The target is Se29, from Alphabaculovirus.

Target sequence: MNDVVEALTLAQIFTSLRLYHRAISCYNLAVHFFNLLKAHKQLDGSIIKMIDEKILKCVKKCQKLKNTIFINQSTKHYNQSTKQIFTLL

Starting nanobody (numbered sequentially along the chain): QVQLVESGGGSVQAGGSLRLSCAASGSSSSIYIDGWFRQAPGKEREGVAALLRSSGQTYYADSVKGRFTVSLDNAKNTVYLQMNSLKPEDTALYYCAAYLASRGSDHYFSFDDYWGQGTQVTVSA

Modelled complex:
Amino acid sequence: MNDVVEALTLAQIFTSLRLYHRAISCYNLAVHFFNLLKAHKQLDGSIIKMIDEKILKCVKKCQKLKNTIFINQSTKHYNQSTKQIFTLL
Amino acid sequence: QVQLVESGGGSVQAGGSLRLSCAASGSSSSIYIDGWFRQAPGKEREGVAALLRSSGQTYYADSVKGRFTVSLDNAKNTVYLQMNSLKPEDTALYYCAAYLASRGSDHYFSFDDYWGQGTQVTVSA
């Protein structure tokens, strides 16, 4: 529960620091925890829909950040950062 | 519930140093992340540094990396920003922020952020 909130807060902070790879990693981690919540809880449909909306927002923010990285840098280092996400938190 | 008070701002020549302080009071044991932000006139607020209280891990904007250091004095519940090798581009109003994680209801997540009033840093050429 606190893991989702911490991941989202870090994602916003990393975005403001222009540490975009780290921000993407935190949004991906938040999506992972949202999916765990859906898989391990008996949630009604309205709550699942709300979680899905939050997941969609995270995915859209990731896409924006990926576009920013592409424009600013001609190379993509994205995959290596994702493998290290748990050590950052 | 959390009150943040910045101090330590002022005017300095390029190449100089300043140390900013951010004293937290109230329900400050709930703070997960401390941040320093800055805003120059006519520009958007930008992040400068962050400290994750659980691990002590620190993060910096590329423009300040190697020159600025964020640290925490747990006993005084005070976060510092040591600013070395200051440049005119560092001139801005500096804010500290504290991020608290909270749960609204059993099915919802939220967080709260608290901000200081800001302290001016002016770096002359």

All structures and binding effects described here are predicted by computation rather than measured in experiments.

## Trial 1: S54I

The substitution S54I, in the binder's CDR2, is predicted to impair binding severely. The original serine only grazes target E6, and with isoleucine the complex can no longer be modelled reliably. A branched hydrocarbon probably makes a poor neighbour for this acidic residue. The starting design is kept.

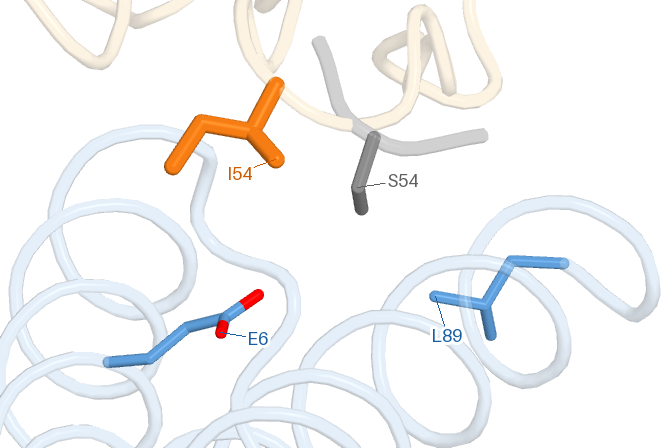
S54I near target E6 and L89, with the old side chain in gray, the new one in orange and target residues in blue. Dashes in these pictures mark polar contacts in a single prediction; a bond that most other predictions lack is treated as absent in the text.

## Trial 2: A50E, L52D and S102K

With A50E and L52D in CDR2 and S102K in CDR3, predicted affinity decreases sharply. Binder A50 lies at the edge of target I13 and L17, L52 rests against target E6, and S102 has no lasting contact. The variant finds no dependable binding position. Placing one acid beside hydrophobic residues and another beside a glutamate could explain this, although the three effects cannot be separated.

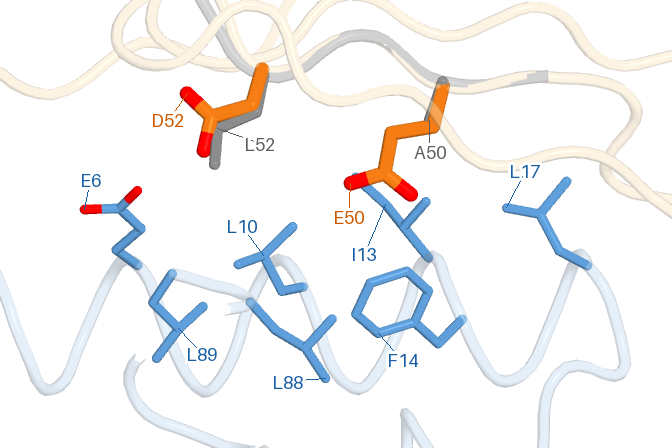
A50E and L52D, overlaid on the earlier pose, near target E6, L10, I13, F14 and L17.

## Trial 3: Y59E

The CDR2 substitution Y59E has a strongly negative predicted effect. The tyrosine packs against target F14, whereas glutamate leaves the binder's placement uncertain. Exchanging a broad ring for a charge likely removes an important nonpolar contact.

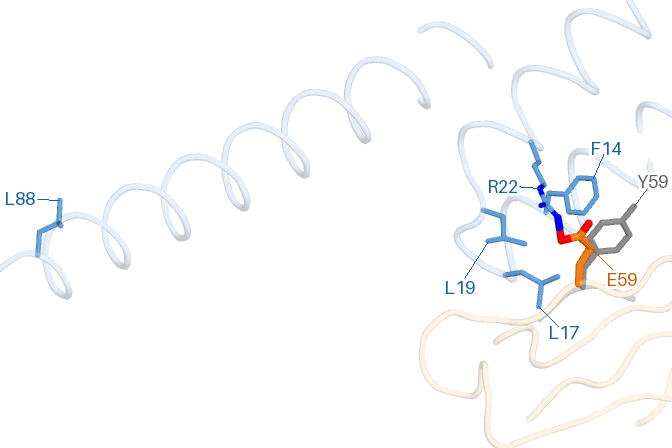
Y59E beside target F14, L17, L19 and R22.

## Trial 4: L52N and Y59E

Combining L52N with Y59E is predicted to diminish binding greatly. Polar side chains replace the leucine against target E6 and the tyrosine against target F14, and no credible complex emerges. Y59E is already damaging alone, so this says little about asparagine at position 52.

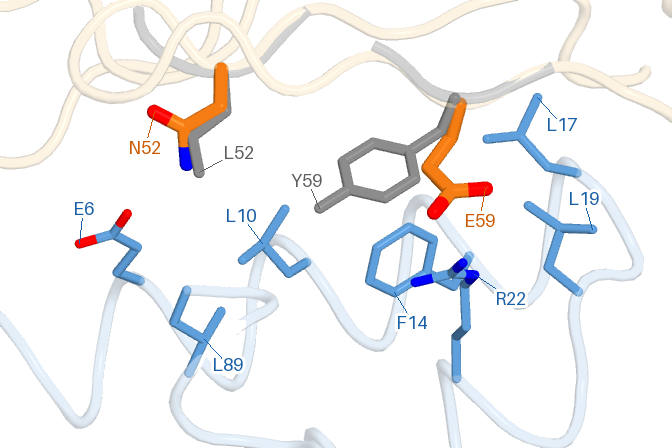
L52N and Y59E, overlaid on the earlier pose, near target E6, L10, F14 and R22.

## Trial 5: I33M

After I33M in CDR1, the modelled interface deteriorates drastically. The isoleucine nestles against T9, L10 and I13 on a target helix, but the methionine variant has no well-defined pose. Both residues are hydrophobic, which suggests that isoleucine's compact, branched shape matters here.

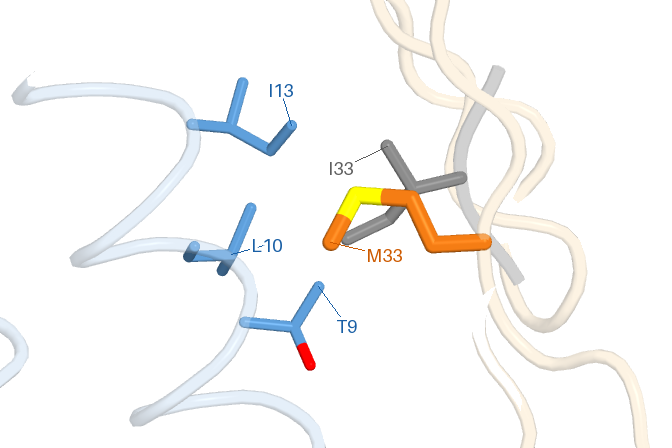
I33M against target T9, L10 and I13.

## Trial 6: Y108P

Y108P, in CDR3, is predicted to improve binding. Proline keeps the tyrosine's contact with target M50. Elsewhere, binder Y32 gives up its hydrogen bond to target N2, forms one to T9, and packs against E6 and T9. Proline restricts the backbone, so it may hold the loop in a shape that seats the whole binder better. This variant becomes the best design so far.

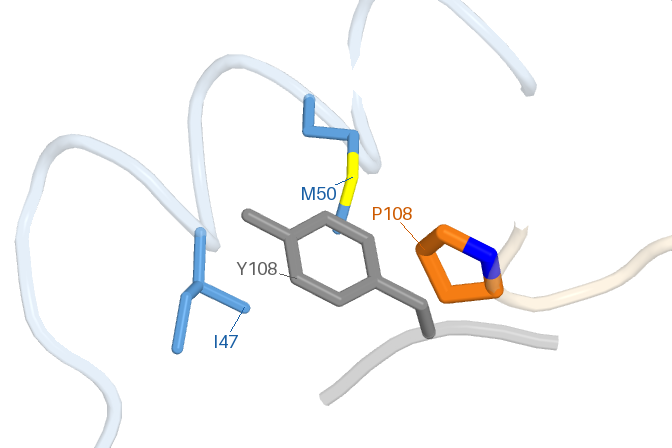
Y108P beside target I47 and M50.

## Trial 7: S54G, Y59G and P108I

Predicted affinity decreases steeply with S54G, Y59G and P108I. In the best design so far, binder S54 makes no persistent contact, Y59 lies against target F14 and R22, and P108 meets target M50. The variant cannot be placed with confidence. Losing the ring at 59 is a plausible cause, though two glycines and the removal of proline may also loosen the loops.

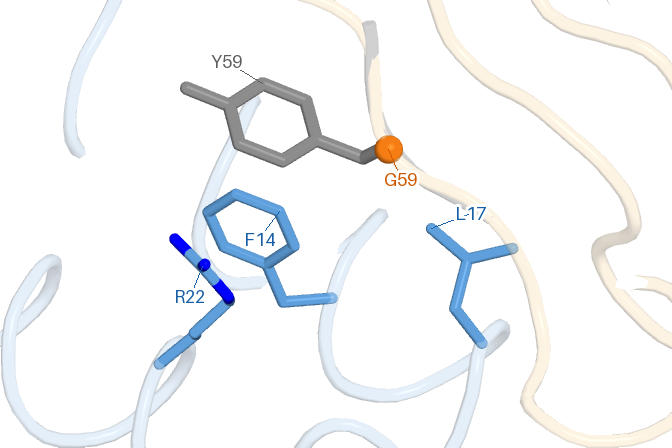
Y59G, overlaid on the earlier pose, near target F14, L17 and R22.

## Trial 8: I33R and Y99S

Together, I33R in CDR1 and Y99S in CDR3 are predicted to impair binding. Both original residues pack against target T9 and I13, and I33 also reaches L10. The arginine instead hydrogen-bonds to Q12 and lies along Q12 and I13, while the serine makes no stable contact.

The binder shifts, bringing its F37 onto target S16 and its A50 and L52 onto I13. Binder Y32 loses its packing against E6 and its hydrogen bond to T9, and Y59 leaves R22. The new contacts apparently do not repay the loss of the original fit.

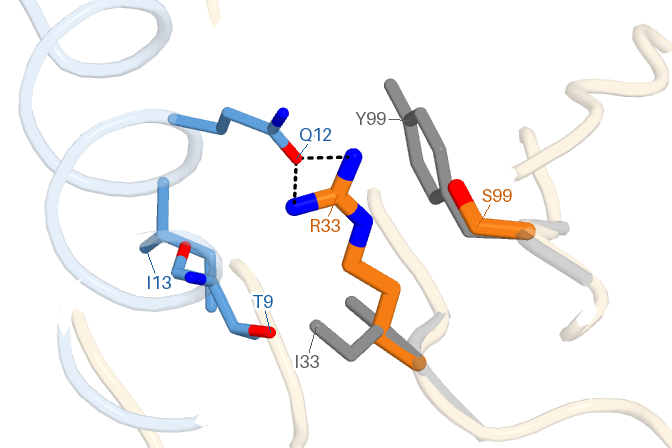
I33R and Y99S near target T9, Q12 and I13, with the old binder overlaid on the new pose.

## Trial 9: L52M, Y59G and F109Y

The predicted effect of L52M, Y59G and F109Y is strongly negative. Beforehand, binder L52 touches target L10, Y59 covers F14 and R22, and F109 in CDR3 sits among target M1, V4, F34, L37, M50 and K54. Afterwards, no reliable arrangement is found. An added hydroxyl may suit that largely hydrophobic pocket poorly, but the missing ring at 59 could also account for the result.

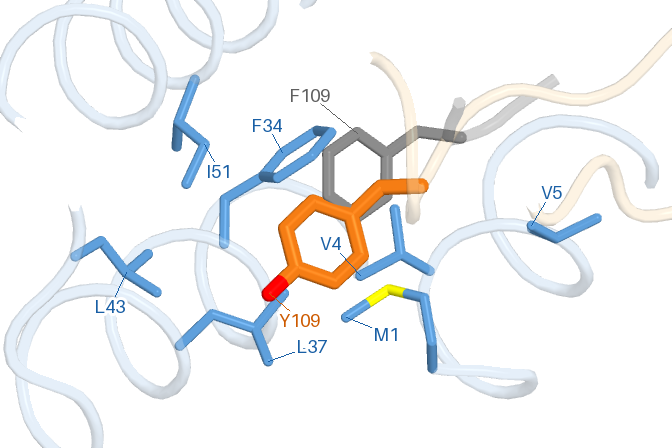
F109Y among target M1, V4, V5, F34, L37, L43 and I51.

## Trial 10: P108I and F109L

With P108I and F109L, the modelled interface deteriorates markedly. Isoleucine still meets target M50, but leucine gives up the phenylalanine's pocket contacts and packs only against V5. Binder F111 also moves from target T9 to V5. Leucine may be too small to fill the pocket, and removing proline may alter how the loop presents it.

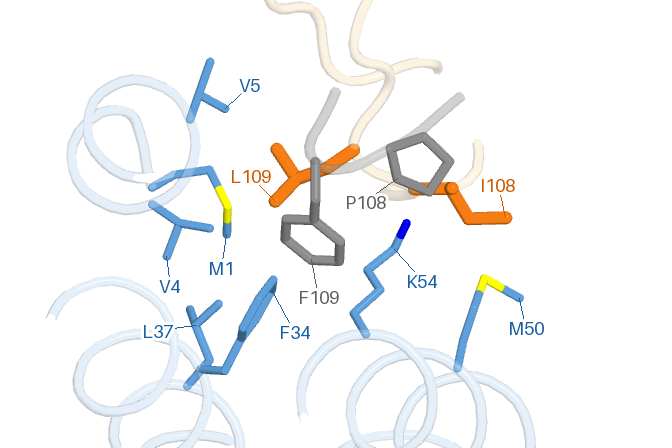
P108I and F109L near target M1, V4, V5, F34, L37, M50 and K54.

## Trial 11: Y32K, Y59R and Y99T

Y32K, Y59R and Y99T are predicted to diminish binding substantially. The three tyrosines all lie against the target: Y32 on E6 and T9, with a hydrogen bond to T9, Y59 on F14 and R22, and Y99 on T9 and I13. Without them the pose is unresolved. The replacements probably cannot supply the same flat packing surfaces, and arginine at 59 may also repel target R22.

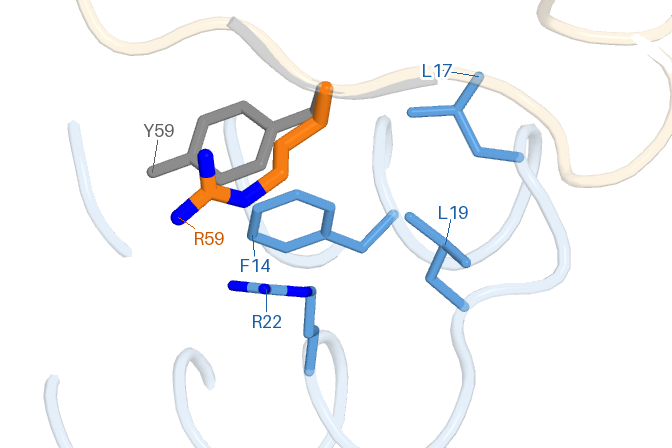
Y59R, overlaid on the earlier pose, near target F14, L17, L19 and R22.

## Trial 12: A101Y and S110D

Predicted affinity increases with A101Y and S110D, both in CDR3. The original alanine and serine merely brush target V5. Now the tyrosine packs against N2 and V5, and the aspartate forms a salt bridge with target K54. Binder P108 gains contact with target M1, while Y59 loses R22. Two underused positions thus gain partners, and either or both may supply the benefit. Both substitutions join Y108P in the best design so far.

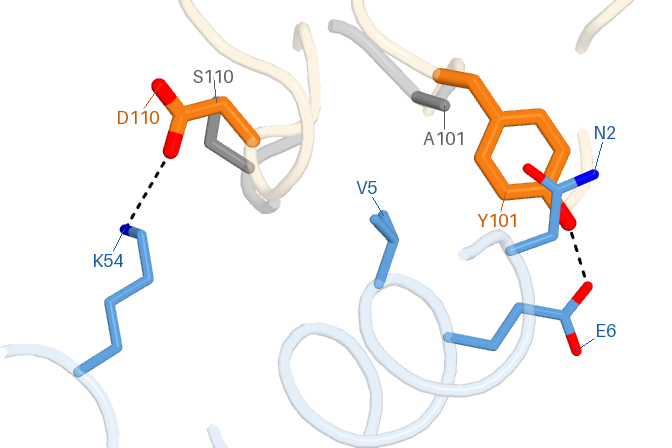
A101Y and S110D near target N2, V5, E6 and K54.

## Trial 13: Y32R and Y59L

The pair Y32R and Y59L is predicted to impair binding heavily. It removes the ring that packs against target E6 and T9, its hydrogen bond to T9, and the ring against F14. No trustworthy pose remains. Hydrophobicity alone may be insufficient at 59, though the arginine could equally be responsible.

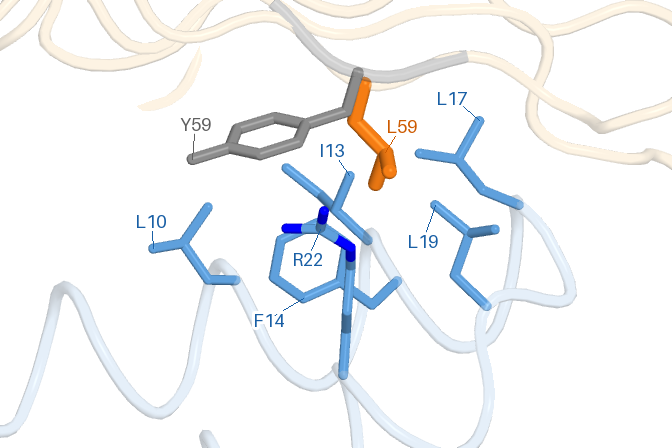
Y59L, overlaid on the earlier pose, near target L10, I13, F14, L17, L19 and R22.

## Trial 14: I31V and F111P

I31V in CDR1 and F111P in CDR3 bring a large decrease in predicted affinity. Position 31 has no consistent target contact before or after. Binder F111 packs against target T9, and proline loses that contact. The missing ring, or a backbone constraint in an unsuitable place, is the likelier explanation, but neither substitution is tested alone.

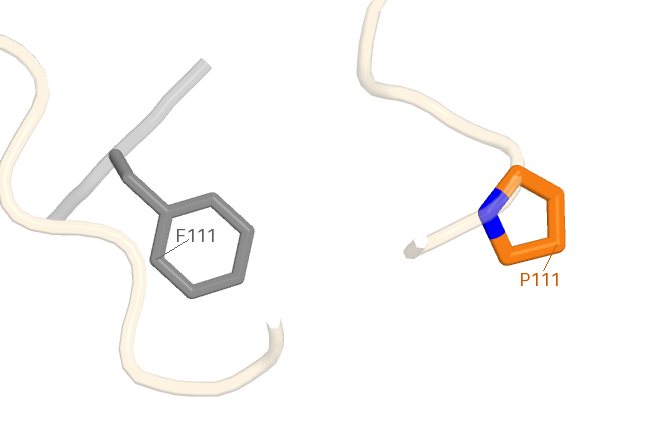
F111P, with the old binder overlaid on the new pose and no target residue close enough to be drawn.

## Trial 15: A50L and D110N

The modelled interface deteriorates greatly with A50L and D110N. Where alanine skims target I13, leucine packs against I13, F14 and L17. Binder L52 gains contact with L10 and Y59 with R22, while Y32 loses its packing on T9. The neutral asparagine gives up the salt bridge to target K54 and only grazes V5.

Added contacts therefore do not guarantee a better design. The lost charge pair may outweigh them, or the leucine may crowd the interface.

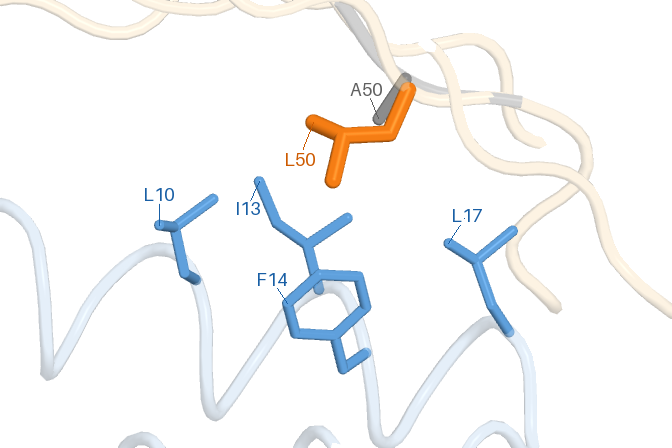
A50L beside target L10, I13, F14 and L17.

## Trial 16: Y32F, S54R and Y101R

Y32F, S54R and Y101R are together predicted to boost binding. Phenylalanine keeps the packing against target E6 and T9 without the hydrogen bond. Binder position 54, previously unengaged, now packs against N2 and forms a salt bridge with E6. R101 loses the tyrosine's contact with N2 but keeps V5 and pairs with target D3. Binder P108 and F109 both lose contact with M1.

Matching two arginines to the target's acidic N-terminal region plausibly outweighs these losses, although no single substitution can be credited. All three are retained.

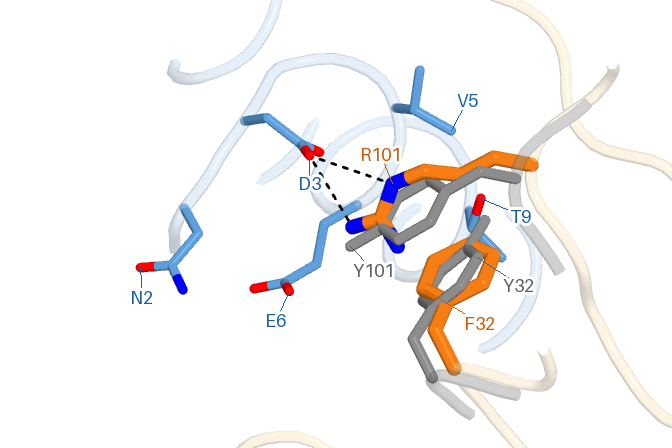
Y32F and Y101R near target N2, D3, V5, E6 and T9.

## The resulting design

The best design overall carries Y32F, S54R, A101R, Y108P and S110D. It has a confidently modelled interface and is predicted to bind far better than the starting nanobody.

Final sequence: QVQLVESGGGSVQAGGSLRLSCAASGSSSSIFIDGWFRQAPGKEREGVAALLRRSGQTYYADSVKGRFTVSLDNAKNTVYLQMNSLKPEDTALYYCAAYLRSRGSDHPFDFDDYWGQGTQVTVSA

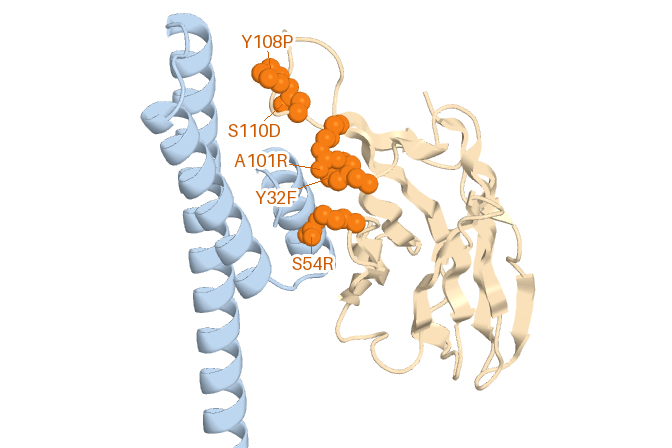
The whole final complex, with the target in pale blue, the binder in pale orange and side chains that differ from the start as orange spheres.

## What Se29 wants from a binder

The predictions favor close nonpolar packing along the target's N-terminal helix. Binder position 33 suits a branched isoleucine against T9, L10 and I13, and position 59 an aromatic ring against F14. Rings at 32, 99 and 111 cover T9, binder L52 rests on E6, and the backbone of framework G47 hydrogen-bonds to target S16.

In CDR3, the favored arrangement is proline at 108 against target M50, followed by phenylalanine at 109 in the pocket lined by target V4, F34, L37, I47, M50, I51 and K54. Around these contacts, the predictions favor complementary charges: arginines at binder positions 54 and 101 for target E6 and D3, and aspartate at 110 for target K54.

They argue against methionine at 33, isoleucine at 54 and glutamate at 59. With less certainty, because the substitutions come in groups, they also discourage acids at 50 and 52, removing the interface's aromatic rings, and neutralizing D110.